# Side-chain replacements in a minibinder for a DUF4258 protein

The target is a DUF4258 domain-containing protein from Chloroflexota.

Target sequence: MDIASILDLFKRAVRGRQLKISLHALEEALVEHITRPEIETAMLNAQLLEDYPDWWLGPSCLLYGQTEAGRDLHIVAFYSGLPVTIITVYEPYPPKWVTPTLRGGYRQ

Starting binder sequence: SLLAYIKKEIRDAMRLGMPKYAKRLKAIEKMVKKGAGLTKAQAEEQVRDVLIDMAGAQAKYNDLPKQ

Structure prediction before any mutation:
């Protein structure tokens, strides 16, 4: 599945209310005070950072997008079809992420 | 067997240092052993949900999705 098709799937999931959030993703969003509207907005403007087409639980990817207020979010989600399931969501921080798009210092 | 599968996933969660998820898997195992109204498919779906949550917990700090 190409990048444009993956991103279109996510936009369709948001617009069609076919976005499922895993229990872990809900817990992490609560801890970091990330709201569902913030997740949805970030998905609508997201770029694909990393593609995991062969992940054993199913094809997934890491998205980077911004909330309306400019908050940087990382979203990990399956792209096998609708509904889309979000595996996790968080705001990227050093040292793992030097910028929202640049992986940083952790042991190899 | 279904029970053997769940036991394997419990051991794997413990080996990964993730006892929170092993506890959830043990609860599913108990329901299956007691015949508590779960079909095989329902039990497998619940196990899958735990594995998805484990992957989410690892993704922030590790490179799990790259595996």
């Amino acid at each position: 599945m190409d990048i444009a098709s993956i991103l279109d799937l996510f936009k369709r999931a948001v617009r069609g209310r076919q976005l499922k959030i895993s229990l872990h993703a809900l817990e992490e969003a609560l801890v970091e005070h990330i709201t569902r509207p913030e997740i949805e907005t970030a998905m609508l403007n997201a770029q694909l950072l990393e593609d995991y087409p062969d992940w054993w639980l199913g094809p997934s990817c890491l998205l980077y997008g911004q909330t309306e207020a400019g908050r940087d979010l990382h979203i990990v989600a399956f792209y096998s079809g609708l509904p889309v399931t979000i595996i996790t969501v968080y705001e990227p921080y050093p040292p793992k992420w030097v910028t929202p798009t640049l992986r940083g210092g952790y042991r190899q | 067997s279904l029970l053997a599968y769940i036991k394997k996933e419990i051991r794997d969660a413990m080996r990964l240092g993730m006892p929170k998820y092993a506890k959830r898997l043990k609860a599913i195992e108990k329901m299956v052993k007691k015949g508590a109204g779960l079909t095989k498919a329902q039990a497998e779906e619940q196990v899958r949900d735990v594995l998805i949550d484990m992957a989410g917990a690892q993704a922030k700090y590790n490179d799990l999705p790259k595996q």

All structures and binding outcomes here are computer predictions, not measurements.

## 1. A57G

Replacing the binder's A57 with glycine is predicted to be highly damaging. The alanine, in helix 3, only grazes target H24, yet without it no reliable complex emerges. Glycine's flexibility probably destabilizes the helix. The starting sequence remains the working design.

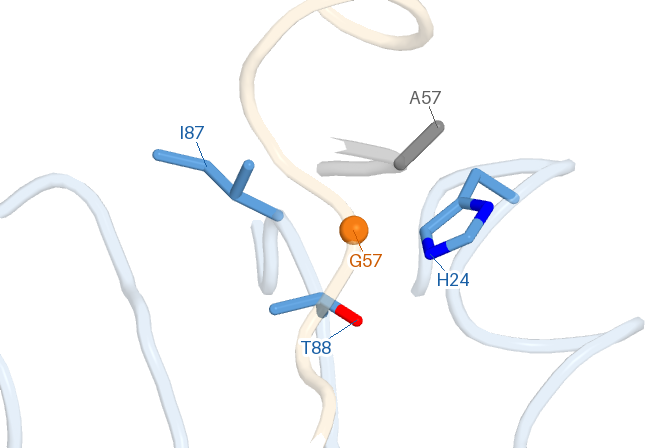
A57G laid onto the earlier design's pose, with the old side chain gray, the new residue orange, and target H24, I87 and T88 blue. Throughout, dashed lines are the polar contacts of just the one model drawn; the discussion ignores those that don't recur across predictions.

## 2. D53P

With D53P, also in helix 3, the modelled interaction gets much weaker. The aspartate rests against target L23 and H24 and hydrogen-bonds to their backbone. Proline cannot supply those bonds and may distort the helix, which could explain why the binder's placement becomes uncertain.

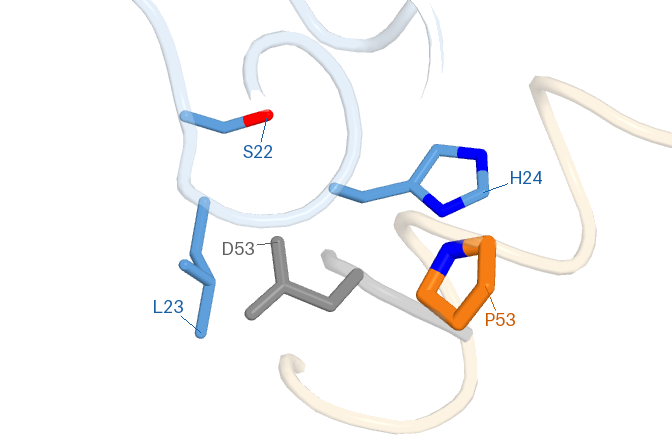
D53P beside target S22, L23 and H24.

## 3. D63A

D63A, in the binder's C-terminal loop, is predicted to be tolerated, though it is not retained. A salt bridge to target R103 gives way to light contact with target E50, Y52 and R103, suggesting that the charge pair brings little net benefit.

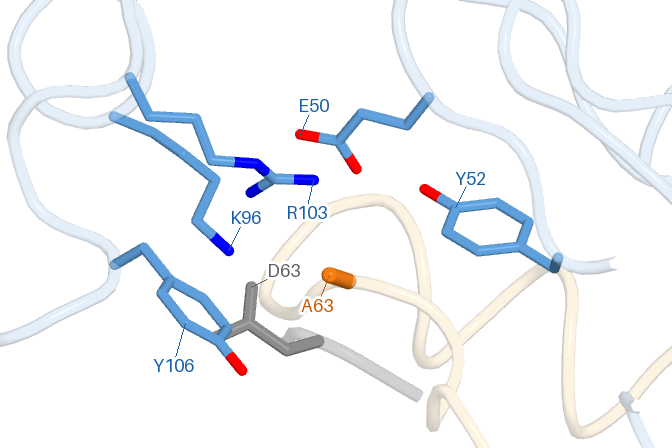
D63A with target E50, Y52, K96, R103 and Y106.

## 4. R24L

The modelled interaction weakens sharply with R24L in helix 2. The arginine merely brushes target L23, but the leucine design has no dependable binding position. So faint a contact does not explain the loss.

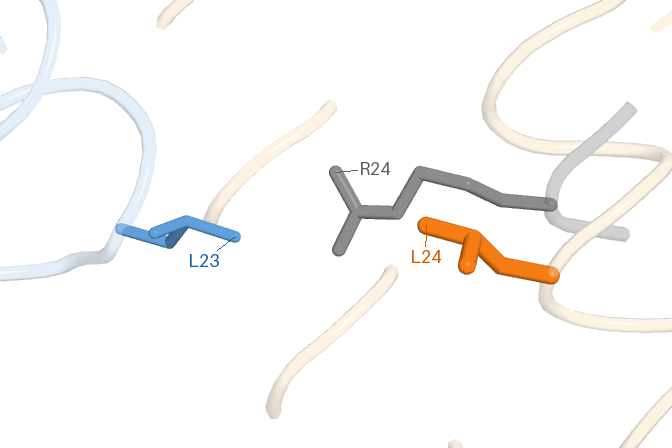
R24L near target L23.

## 5. I52W

I52W is predicted to be severely damaging. This helix 3 isoleucine nestles against target F78 and I87, whereas the tryptophan design cannot be placed confidently. Both residues are hydrophobic, so the patch appears to select for size and shape too.

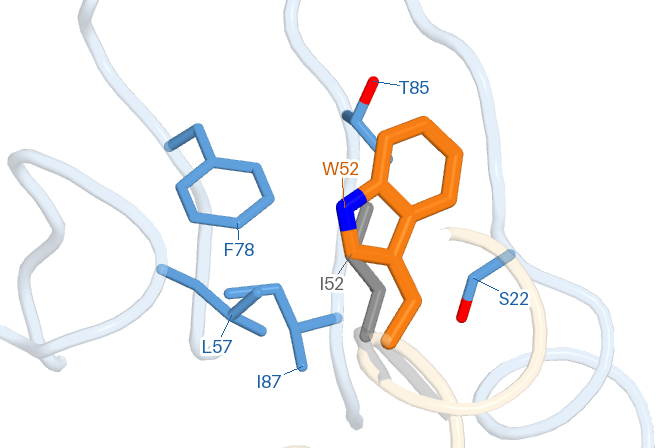
I52W with target S22, L57, F78, T85 and I87.

## 6. R24W

R24W makes the modelled interaction far weaker. As with leucine, exchanging an arginine that scarcely reaches target L23 leaves no convincing complex. Two different hydrophobic side chains fare alike, hinting that charge or polarity matters here for reasons the contacts do not reveal.

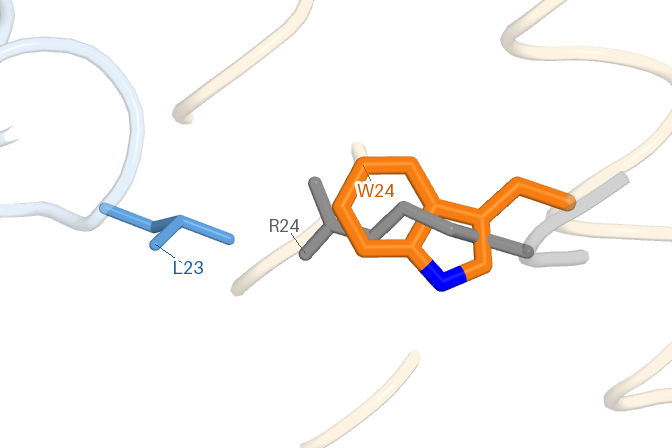
R24W near target L23.

## 7. A57P

A57P is predicted to be damaging. Proline presses more closely on target H24 than alanine does. Binder E45 and D49 gain salt bridges to target K20, and binder I52 reaches target T85, but the bridge from binder K20 to target E27 disappears. Proline may distort helix 3 and shift its seating, outweighing the added contacts.

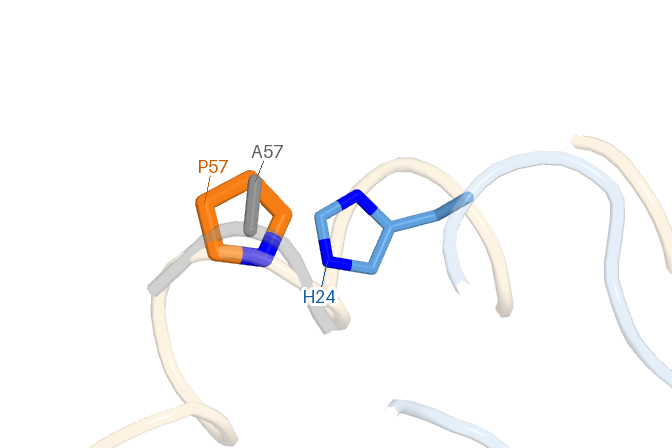
A57P beside target H24.

## 8. E45Q

With E45Q the modelled interaction gets stronger, and this becomes the working design. Neither glutamate nor glutamine at this helix 3 position keeps a steady contact with the target. Removing a negative charge might suit a binding site rich in acidic residues, but no direct contact accounts for the gain.

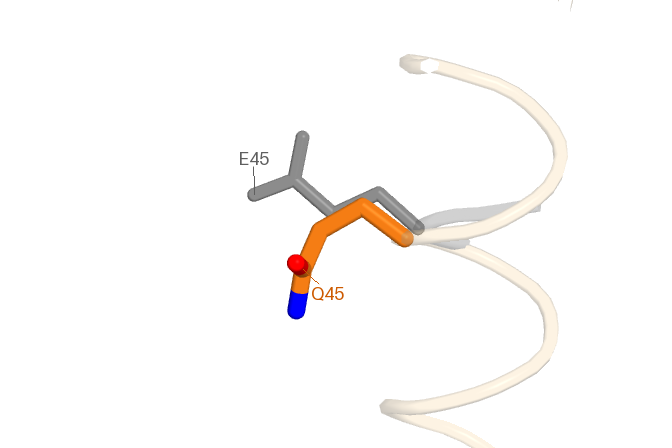
E45Q, with no target residue close enough to draw.

## 9. M31K

M31K leaves the modelled interaction essentially unchanged and is not carried forward. Neither residue at this helix 2 position engages the target consistently. Elsewhere, binder K60 gains a backbone hydrogen bond to target K96, and binder D63 a salt bridge to target R107, without evident benefit.

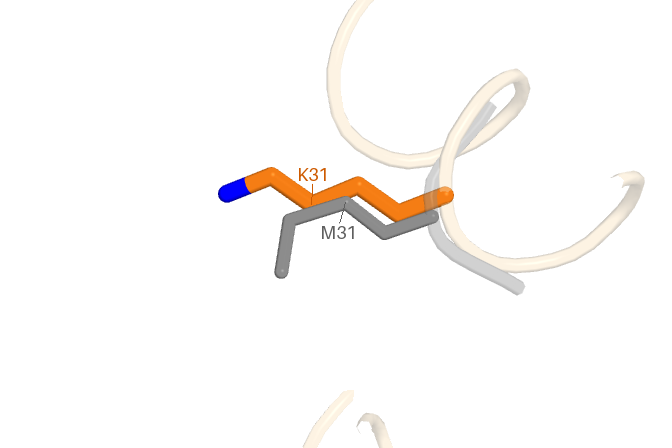
M31K, with no target residue close enough to draw.

## 10. D63G

D63G is predicted to be advantageous and joins E45Q in the working design. The salt bridge to target R103 goes, leaving glancing contacts with target E50, Y52 and R103. Binder A59, N62 and P65 lose backbone hydrogen bonds, while binder Y61 gains one to target Y90. Binder D53 and K60 settle against target L23 and E28, respectively.

Alanine also removes the charge but brings no gain, so glycine's backbone freedom probably helps the loop fit.

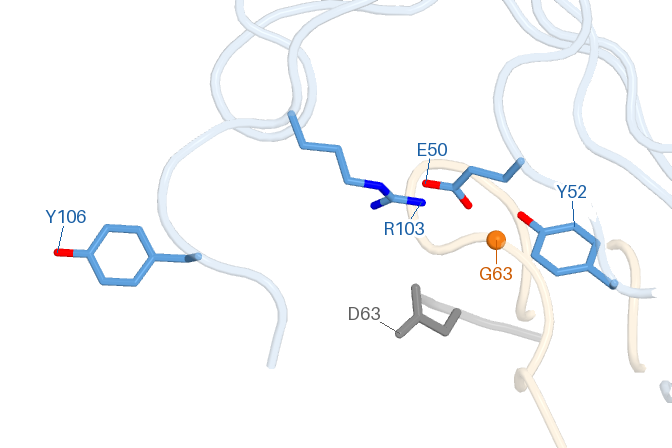
D63G with target E50, Y52, R103 and Y106.

## 11. A57E

The replacement A57E is predicted to be tolerated, and the working design keeps alanine. A backbone hydrogen bond to target H24 fades to slight contact. Glutamate suits a helix, unlike glycine and proline, suggesting that helical geometry matters more here than side-chain size.

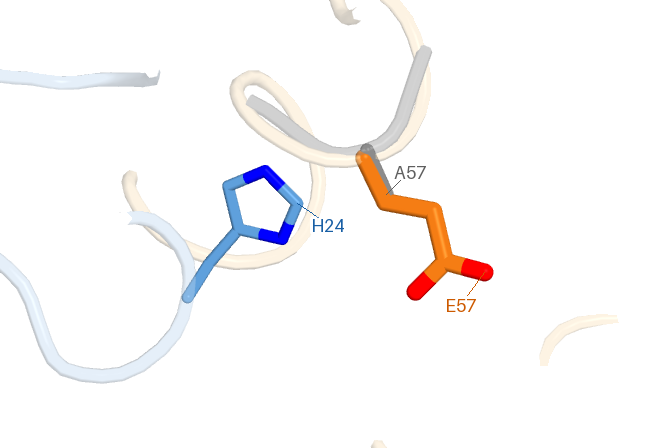
A57E beside target H24.

## 12. L64A

Shortening a loop side chain with L64A greatly weakens the modelled interaction. Leucine lies against target Y52, W55 and V76, of which alanine retains only Y52. Binder Y61 also loses its hold on target Y90 and P92. New loop contacts with target Y52, K96 and R103 do not compensate, consistent with leucine serving as a hydrophobic anchor.

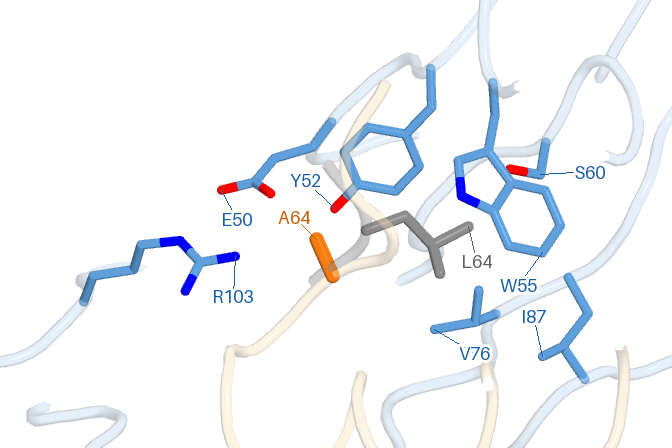
L64A among target residues including Y52, W55 and V76.

## 13. Y5D

Y5D, in helix 1, strengthens the modelled interaction and enters the working design. Tyrosine only skims target W56, and aspartate has no lasting target contact. The contacts leave this gain unexplained.

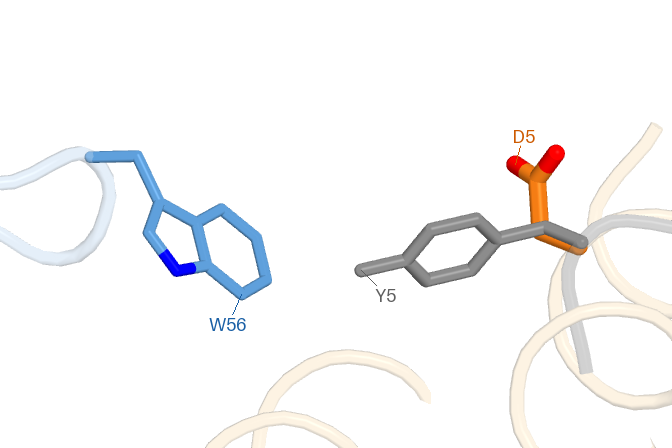
Y5D near target W56.

## 14. D53K

The charge reversal D53K is predicted to be very damaging. Aspartate hydrogen-bonds to the backbone of target L23 and H24, while lysine yields no reliable complex. These target residues begin a helix, where exposed backbone NH groups favor a carboxylate. Losing that cap would account for both the lysine and proline outcomes.

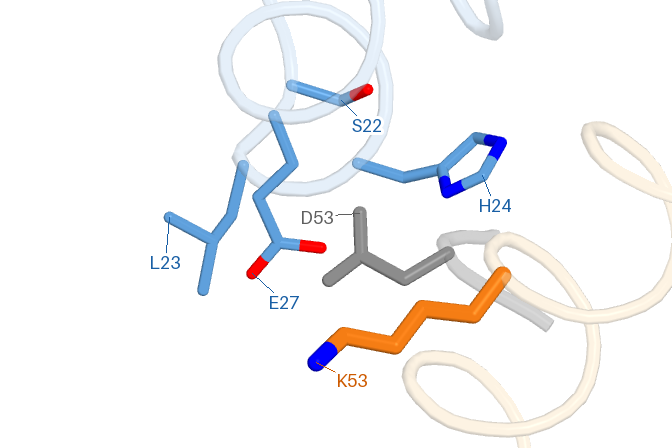
D53K with target S22, L23, H24 and E27.

## 15. L64P

With L64P the modelled interaction becomes much weaker. Proline still meets leucine's partners, target Y52, W55 and V76, but binder Y61 loses its backbone hydrogen bonds to target Y90 and W97 and its packing against W97. As with alanine, the damage may come partly from unseating the neighboring stretch of loop.

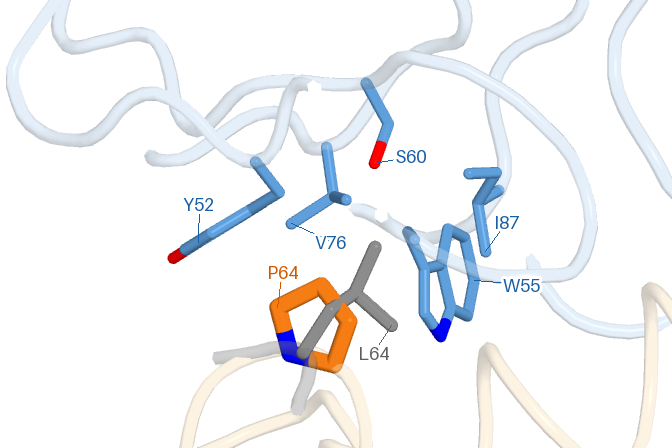
L64P with target Y52, W55, S60, V76 and I87.

## 16. Y21R

In helix 2, Y21R is predicted to be strongly damaging. Tyrosine lightly touches target H24, and arginine grazes both H24 and E27. Binder K20 loses its salt bridge to target E27, and binder A57 its backbone hydrogen bond to target H24. The added positive charge may disturb these nearby pairings.

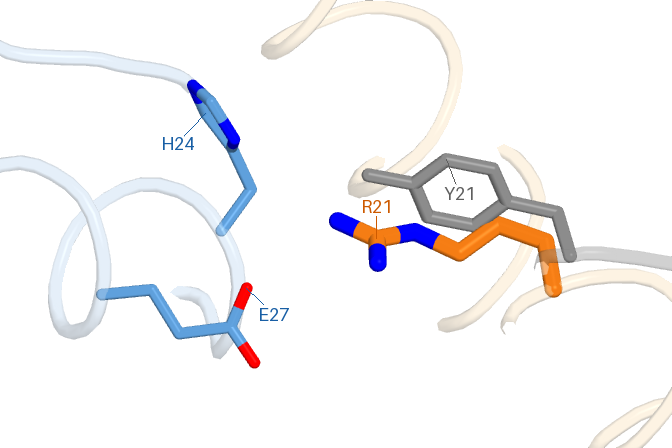
Y21R near target H24 and E27.

## 17. Q67N

The modelled interaction holds steady with Q67N, which is not adopted. Either amide at the binder's C-terminus makes only marginal contact with target D54, W55 and W56, so the difference in length appears unimportant.

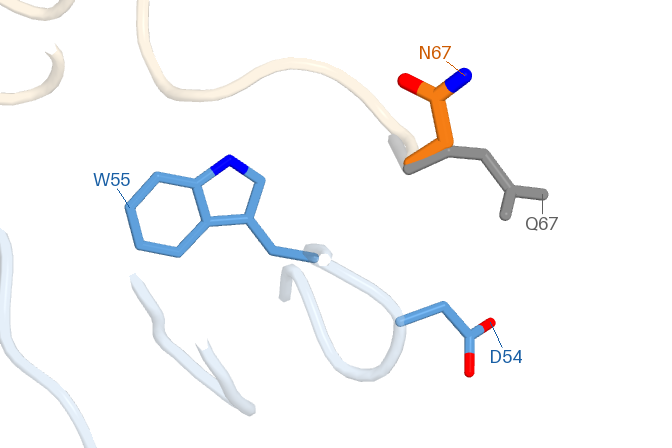
Q67N near target D54 and W55.

## 18. I52Q

I52Q is predicted to be highly damaging. Glutamine keeps isoleucine's contact with target F78 but loses target I87, and new packing of binder R48 against target L57 does not offset this. A polar amide probably suits this hydrophobic patch poorly, just as tryptophan seems too bulky for it.

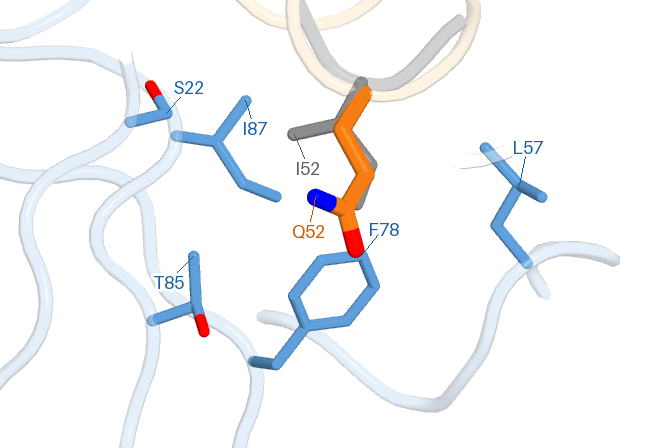
I52Q with target S22, L57, F78, T85 and I87.

## What the target favors

The best design combines E45Q, D63G and Y5D. Its interface is confidently modelled, and its predicted interaction is far stronger than that of the starting binder.

Final binder sequence: SLLADIKKEIRDAMRLGMPKYAKRLKAIEKMVKKGAGLTKAQAEQQVRDVLIDMAGAQAKYNGLPKQ

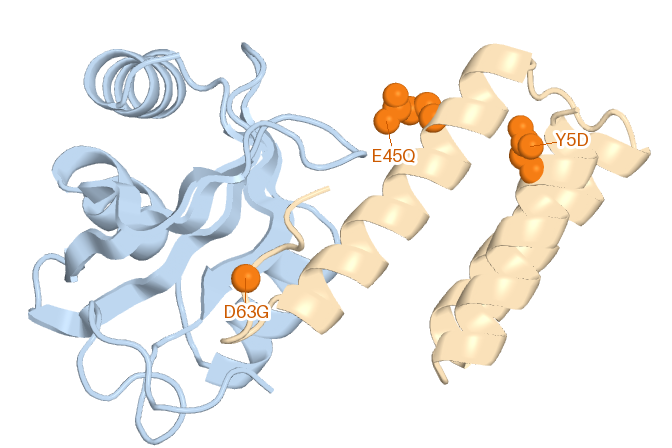
The final complex, with the target pale blue, the binder pale orange, and the replacements Y5D, E45Q and D63G as orange spheres.

The predictions favor an intact helix 3 carrying a compact hydrophobic residue, I52, against target F78 and I87, and a short carboxylate, D53, at the backbone of target L23 and H24. In the binder's loop, they favor a flexible G63 and a hydrophobic L64 against target Y52, W55 and V76, with binder Y61 seated on target Y90 and W97.

Other contacts are present but untested by replacement. Binder K20 and K60 pair with the target's acidic E27, E28 and E32, while binder L51 and A55 cover target W55 to L57. Away from steady contacts, the predictions prefer Q45 and D5 in the binder.

They disfavor glycine or proline at binder position 57, a bulky or polar residue at 52, loss of the aspartate at 53, and alanine or proline at 64. They also favor keeping binder Y21 and R24, where sparse contact with the target does not mean freedom to substitute.